The target is an EthD family reductase from a Gammaproteobacteria bacterium.

Target sequence: MLKVLVLVHRRPGLTHEEFTRGYRDEVGPAVAQNVPGVIRYAQNHHPQQRDGSDAPWDGVGELWLADLAAWQRVQEFAASPAGQAVVDLEAKYIDRSRMTILVCDEVVMKDDGAEMPRPPQPLPADSGGAGGTASGA

Starting nanobody, numbered sequentially along the chain: QVQLVESGGGLVQAGGSLRLSCAASGSTLSRYPVGWYRQAPGKQRDFLAVILINGVTKYADSVKGRFTISRDNAKNTAYLQMNSLKVEDTAVYYCAAGTPDADYEVYWGQGTQVTVSS

Co-folded model of the target and the binder:
């Protein structure tokens, strides 16, 4: 599994709030909907250091890709007219001159979700029938 | 599997207007970026306009201000409004669903001829 990390700074002149809204609400959907070969995309907002102080970045994007061939297709997309439309949108909020892109081999060391036991089905539903479901799972 | 059919081409005088349609069937067009391209005889296929899934658009410099791409999801159709047509705009016009050379699958229409007379 390939992991691409995109460390971003807000464009000069934006407030943190303006950056957060544009990055989350405009850039995020455009990348998620249009960039080919992305298995998962996540944005990390308001990054802070361990002591609670501000991180040097305003956001960290994560893309999951199958392999380097998929990453090459993302780069071909970025060079295409459709990809340049996404780049132009990014440039409204992100200082692209300070963007750092790290292409990593992801090695998963722990995955608690794999092959987890199924919970037992509750017995009383057949006899009682009553009860709402609480939202919040 | 998207099937695309272009229509609205024809003969028009210079300075005139045409509206091209790209009607989709087999799947919803709203799931793809849609692009318009053209190819004149003996020339490479040129990019004209694209509309992304989220509605963001981009135009080639040669048509910016004269051409407008749009999408009507209810009709499963994309459009290219072409104004202030020039003889140089004479070509076969194609729509595509997907991003050529970048997507795993790209669907093309058959093309429609546009001829601009002086």
């Amino acid at each position: 599994m390939l992991k691409v990390l995109v460390l971003v700074h807000r464009r000069p002149g934006l407030t943190h709030e303006e950056f957060t809204r544009g990055y989350r609400d405009e850039v995020g959907p455009a990348v998620a909907q249009n960039v080919p070969g992305v298995i998962r995309y996540a944005q990390n907002h308001h990054p802070q250091q361990r002591d609670g102080s501000d991180a040097p970045w305003d956001g960290v994007g994560e893309l999951w890709l199958a392999d380097l061939a998929a990453w090459q297709r993302v780069q071909e997309f970025a060079a295409s007219p459709a990809g340049q439309a996404v780049v132009d949108l990014e440039a409204k909020y992100i200082d692209r001159s300070r963007m750092t892109i790290l292409v990593c081999d992801e090695v998963v060391m722990k995955d608690d979700g794999a092959e987890m036991p199924r919970p037992p089905q509750p017995l009383p539903a057949d006899s009682g029938g009553a009860g709402g479901t609480a939202s919040g799972a | 599997q998207v099937q695309l059919v272009e229509s609205g081409g024809g003969l028009v005088q210079a300075g005139g207007s045409l509206r091209l349609s790209c009607a989709a069937s087999g799947s919803t067009l709203s799931r793809y970026p849609v692009g318009w391209y053209r190819q004149a005889p003996g020339k490479q296929r040129d990019f004209l306009a694209v509309i992304l899934i989220n509605g963001v658009t981009k135009y080639a410099d040669s048509v910016k201000g004269r051409f407008t791409i749009s999408r009507d999801n209810a009709k499963n159709t994309a459009y290219l409004q072409m104004n202030s047509l020039k003889v140089e705009d004479t070509a076969v016009y194609y729509c595509a669903a997907g991003t050529p050379d970048a997507d795993y699958e790209v669907y093309w229409g058959q093309g429609t001829q546009v001829t601009v007379s002086s």

All structures here are generated by modelling, and the effects on binding are predicted from them rather than measured.

## Trial 1: Asp103

With tyrosine in place of Asp103 in CDR3, the nanobody is a poorer predicted binder than the parent, the best design so far. The aspartate makes a backbone hydrogen bond to the target's Arg73. The variant cannot be placed reliably on the target, so its contacts offer no explanation.

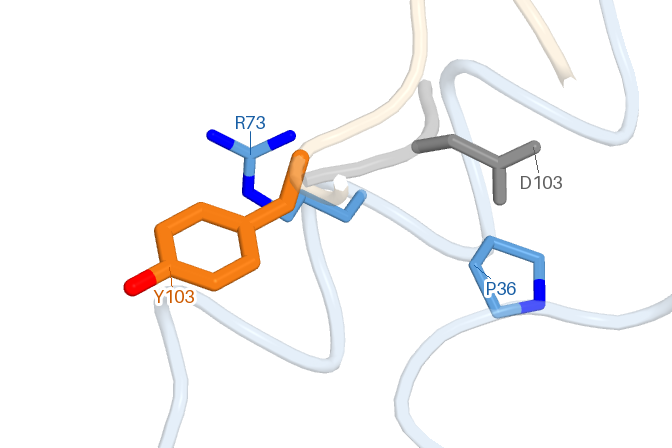
Tyrosine in place of Asp103, overlaid on the parent's pose near Pro36 and Arg73, with the old side chain gray, the new one orange and target residues blue. Only one of the repeated predictions is pictured each time, with dashes for its possible hydrogen bonds; the discussion ignores those that don't recur across predictions.

## Trial 2: Val106

Isoleucine in place of Val106 in CDR3 increases predicted affinity, and this variant becomes the parent. Neither side chain steadily touches the target, but the pose shifts, suggesting an indirect effect. The binder's Tyr37 and Tyr104 now reach the target's Pro81 and Pro36 respectively, and its Pro100 forms a backbone-to-backbone hydrogen bond with the target's Gly37. Meanwhile, binder Val56 leaves target Ala85, and binder Thr99 and Ala102 leave target Phe77.

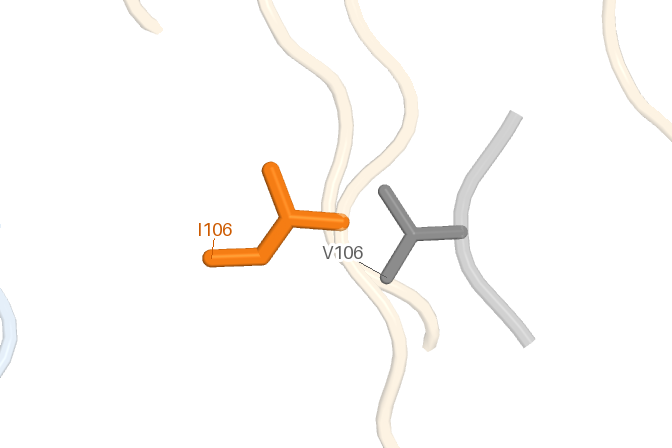
Isoleucine in place of Val106, with no target residue near enough to draw.

## Trial 3: Tyr104

Alanine in place of Tyr104 in CDR3 makes a poorer predicted binder. The tyrosine ring rests against the target's Pro36 and Phe77, natural partners for an aromatic group, whereas alanine's methyl holds no lasting contact. The binder's Tyr37 also parts from target Pro81.

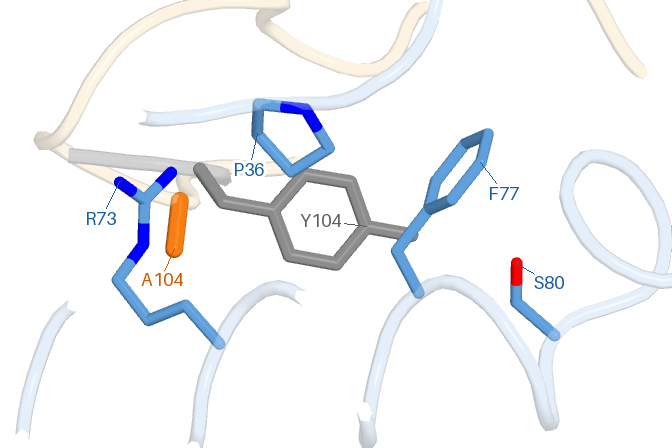
Alanine in place of Tyr104, with target Pro36, Arg73, Phe77 and Ser80.

## Trial 4: Asn54

Predicted affinity decreases sharply with phenylalanine in place of Asn54 in CDR2. Asparagine touches the target's Ala30 and hydrogen-bonds to its Asn34. The ring, unable to supply that bond, lies against target Pro29 and Gln33 instead, and binder Ala102 loses its backbone bond to target Arg73. A small polar group seems to suit this site better.

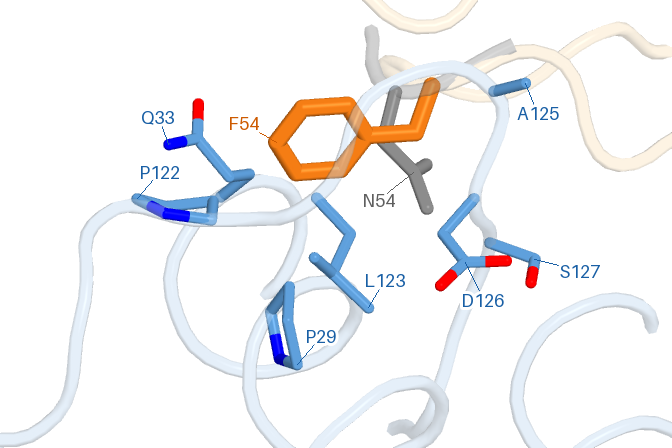
Phenylalanine in place of Asn54, with target Pro29, Gln33 and several residues near the target's C-terminus.

## Trial 5: Ile53

Leucine in place of Ile53 in CDR2 yields a poorer predicted binder. Both isomers touch the target's Gln33 and Asn34 and make a backbone hydrogen bond to Asn34. Farther away, the bond between binder Pro100 and target Gly37 disappears, so side-chain shape may influence how the whole nanobody sits.

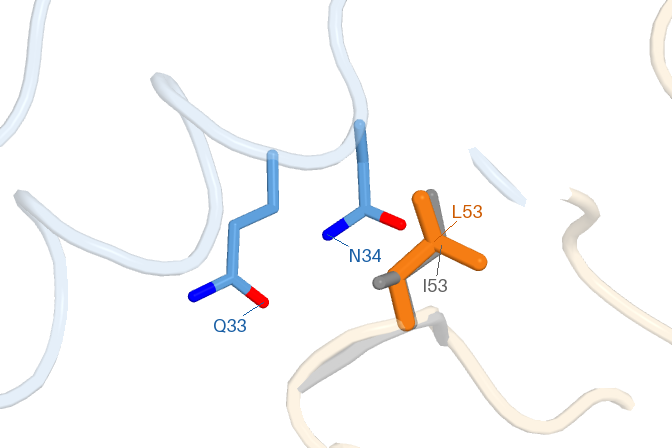
Leucine in place of Ile53, with target Gln33 and Asn34.

## Trial 6: Tyr104

Histidine in place of Tyr104 leaves predicted affinity about the same, and the parent stays. The smaller ring gives up the target's Pro36 and Phe77, while binder Tyr37, Pro100 and Ala102 lose their links to target Pro81, Gly37 and Arg73. The contacts do not explain this tolerance, which warns against blaming alanine's result on lost packing alone.

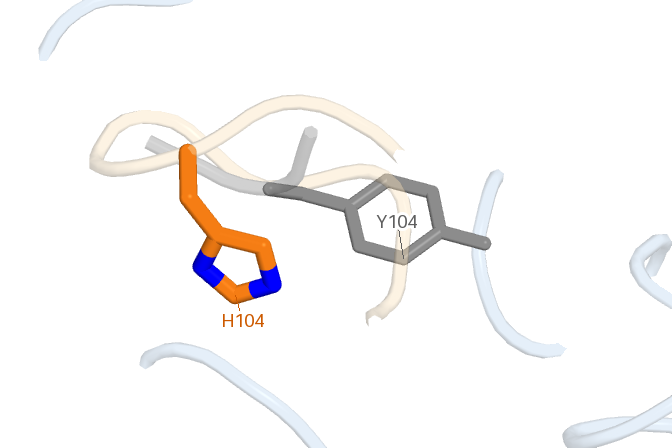
Histidine in place of Tyr104, with the parent overlaid on the new pose and no target residue close enough to draw.

## Trial 7: Pro33

With glycine in place of Pro33 in CDR1, predicted affinity is essentially unchanged, and the swap is not kept. Proline's contact with the target's Ala82 vanishes, as does that of binder Tyr37 with target Pro81. The binder's Pro100 now meets target Asn34, which may compensate.

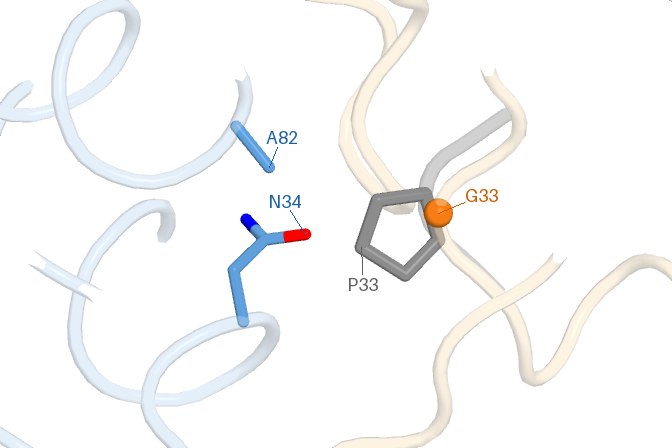
Glycine in place of Pro33, with target Asn34 and Ala82.

## Trial 8: Ala102

Phenylalanine in place of Ala102 in CDR3 decreases predicted affinity. The backbone hydrogen bond to the target's Arg73 survives, and the ring adds a contact with target Gly37. However, binder Pro100 loses its bond to that same glycine, perhaps because the ring crowds the approach between the backbones.

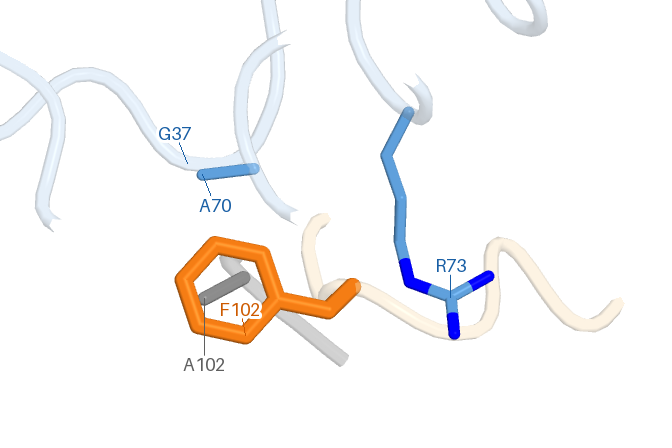
Phenylalanine in place of Ala102, with target Gly37, Ala70 and Arg73.

## Trial 9: Leu52

The variant with threonine in place of Leu52 in CDR2 is a much poorer predicted binder. Leucine nestles among the target's Asn34, Ala82, Ala85 and Val86, a largely nonpolar patch. No dependable pose emerges with threonine, which is probably too short and too polar to fill this space.

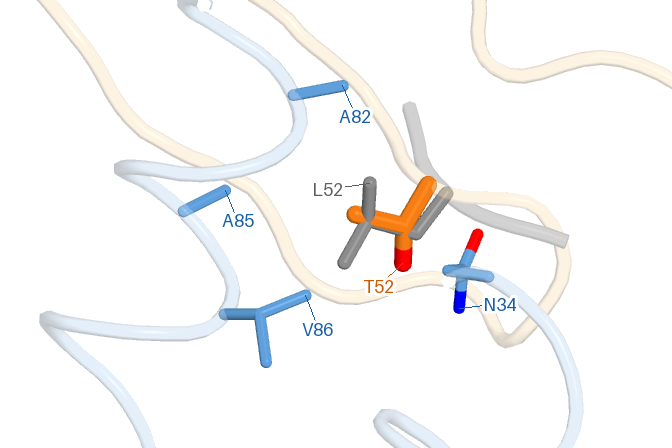
Threonine in place of Leu52, with target Asn34, Ala82, Ala85 and Val86.

## Trial 10: Asp103

Tyrosine in place of Asp103, now in the Ile106 parent, greatly decreases predicted affinity. Either residue only grazes the target's Arg73, but with tyrosine the neighbouring binder Ala102 loses its backbone bond to that arginine. Aspartate may support the loop's shape or complement the nearby positive charge, and either idea fits both trials of this swap.

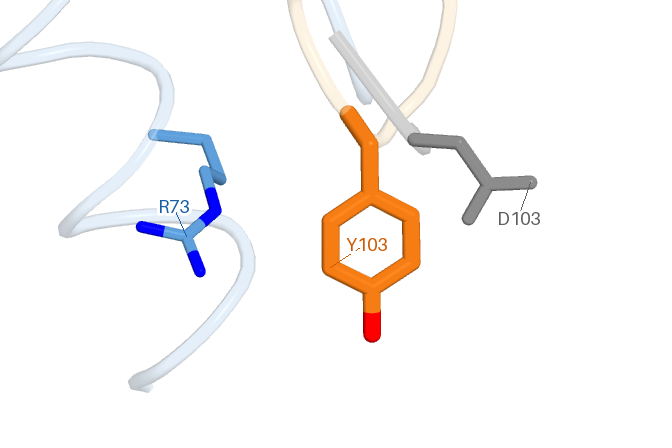
Tyrosine in place of Asp103, with target Arg73.

## Trial 11: Lys58

Tyrosine in place of Lys58 in CDR2 gives a far poorer predicted binder. Lysine lies along the target's Gln84 and Ala85 and forms a salt bridge with its Asp88. Tyrosine touches all three but carries no charge, so the missing salt bridge is the likely cause.

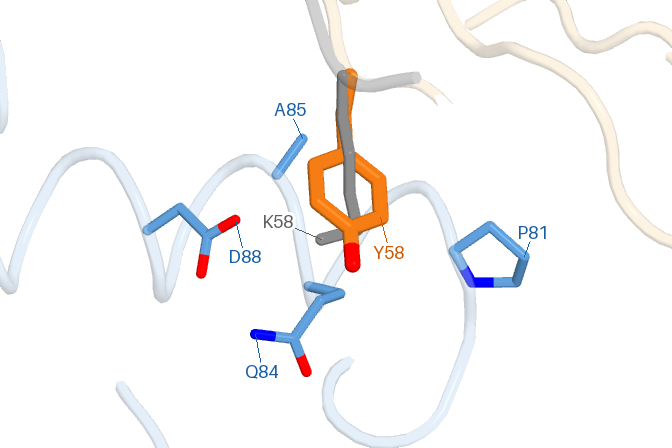
Tyrosine in place of Lys58, with target Pro81, Gln84, Ala85 and Asp88.

## Trial 12: Thr99

Predicted affinity decreases with isoleucine in place of Thr99 in CDR3. Threonine only brushes the target's Pro36, and isoleucine makes no persistent contact. Next door, binder Pro100 loses its bond to target Gly37, suggesting that the larger, nonpolar side chain disturbs the loop.

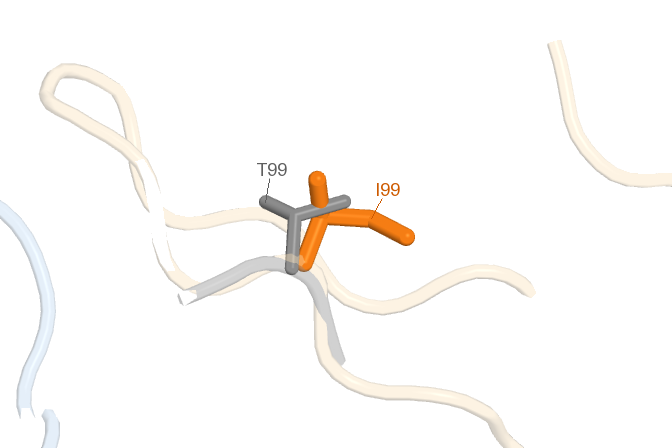
Isoleucine in place of Thr99, with no target residue within drawing range.

## Trial 13: Gly98

Glutamine in place of Gly98 in CDR3 makes a better predicted binder, which becomes the parent. Glycine has no side chain and no steady contact, while glutamine reaches the target's Phe77. Covering some of that ring may help, as may reducing the flexibility that glycine gives a loop.

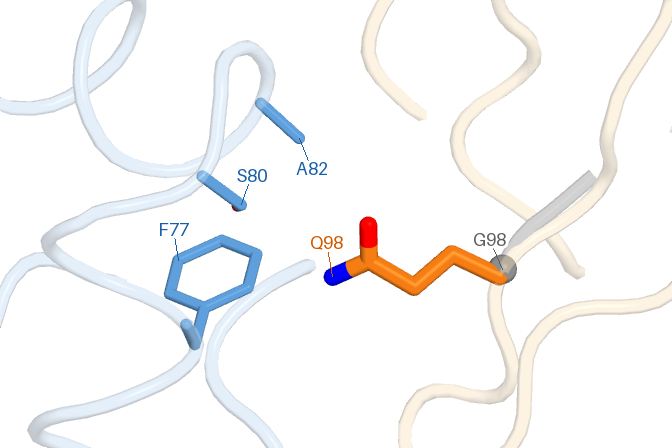
Glutamine in place of Gly98, with target Phe77, Ser80 and Ala82.

## Trial 14: Tyr104

With tryptophan in place of Tyr104, predicted affinity decreases. In this parent, tyrosine touches the target's Pro36, Arg73, Glu76 and Phe77, and tryptophan retains all but Arg73. Since histidine was tolerated in an earlier parent without steady contacts, the double ring's bulk may matter more than that one loss.

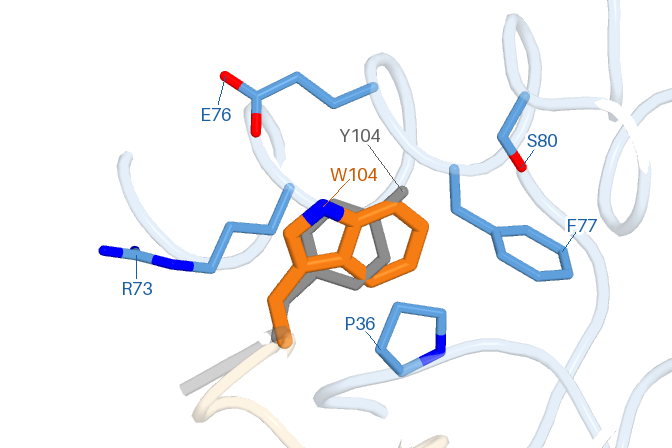
Tryptophan in place of Tyr104, with target Pro36, Arg73, Glu76, Phe77 and Ser80.

## Trial 15: Lys58

Asparagine in place of Lys58 decreases predicted affinity steeply. It keeps the target's Ala85, loses Gln84, and trades the salt bridge with Asp88 for a hydrogen bond. A new backbone bond from binder Asn54 to target Gln33 does not make up the difference. As with tyrosine, reaching Asp88 without a positive charge appears insufficient.

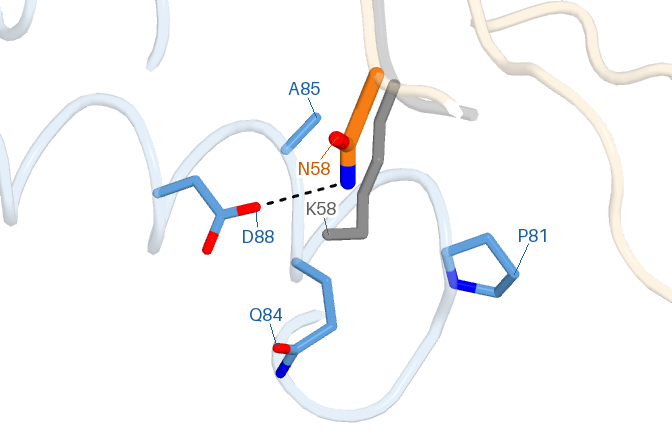
Asparagine in place of Lys58, with target Pro81, Gln84, Ala85 and Asp88.

## Trial 16: Ile53

Threonine in place of Ile53 produces a poorer predicted binder. It keeps the backbone bond to the target's Asn34 and adds hydrogen bonds to Gln33 and Asn34, while binder Leu52 gains target Val86. Yet packing against Gln33 is lost, along with binder Asn54's bond to Asn34. Taken with leucine, this suggests that isoleucine's shape and nonpolar bulk both count.

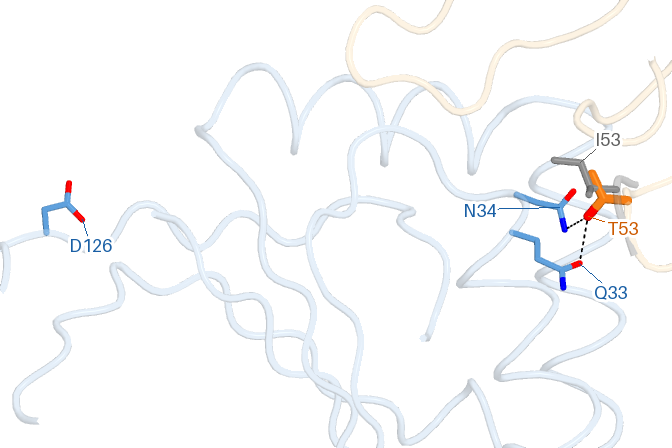
Threonine in place of Ile53, with target Gln33, Asn34 and Asp126.

## Trial 17: Pro100

Predicted affinity increases with threonine in place of Pro100 in CDR3, and the swap is carried forward. Threonine preserves the backbone-to-backbone bond with the target's Gly37 and adds a contact with its Asn34. Freed from proline's ring, the loop may settle more closely against the target.

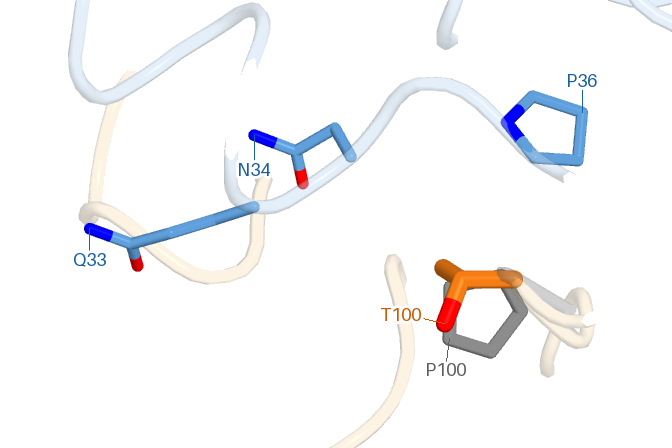
Threonine in place of Pro100, with target Gln33, Asn34 and Pro36.

## Trial 18: Tyr104

Aspartate in place of Tyr104 results in a poorer predicted binder. The ring's packing against the target's Pro36, Arg73, Glu76 and Phe77 gives way to a negative charge beside Glu76, which probably repels it. The binder's Thr100 also loses its bond to target Gly37.

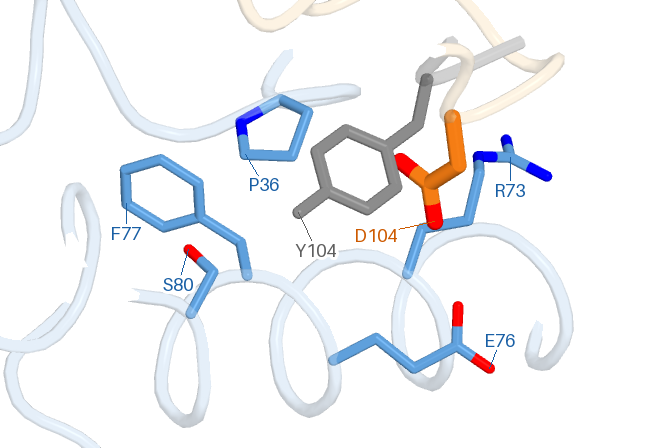
Aspartate in place of Tyr104, with target Pro36, Arg73, Glu76, Phe77 and Ser80.

## What this target wants

The best design comes from trial 17 and carries Gln98, Thr100 and Ile106, all in CDR3. It is a far better predicted binder than the start, and its interface is modelled with confidence.

Final sequence: QVQLVESGGGLVQAGGSLRLSCAASGSTLSRYPVGWYRQAPGKQRDFLAVILINGVTKYADSVKGRFTISRDNAKNTAYLQMNSLKVEDTAVYYCAAQTTDADYEIYWGQGTQVTVSS

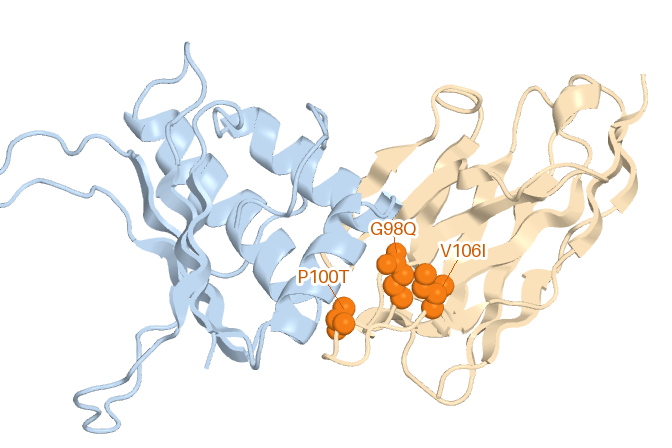
The final complex, with the target pale blue, the binder pale orange and side chains that differ from the start as orange spheres.

In CDR2, the predictions favor nonpolar Leu52 against the target's Ala82 and Ala85, Ile53 beside target Gln33 and Asn34, polar Asn54 bonded to Asn34, and positively charged Lys58 paired with target Asp88. The binder's framework Tyr37 and Phe47 cover target Pro81 and its Val50 meets target Ala82, though these three positions go untested.

In CDR3, they favor Thr100 and a small Ala102, whose backbones bond to the target's Gly37 and Arg73, with Thr99 and Asp103 retained alongside. Position 104 seems to prefer a single ring, tyrosine or histidine. Ile106 and Gln98 may help indirectly, since neither holds a steady contact in the final model.

The predictions argue against removing the binder's charge at 58, a short polar residue at 52, aromatic rings at 54, 102 or 103, and a negative charge at 104 facing the target's Glu76. An added contact is a poor bargain when it costs an existing hydrogen bond or salt bridge.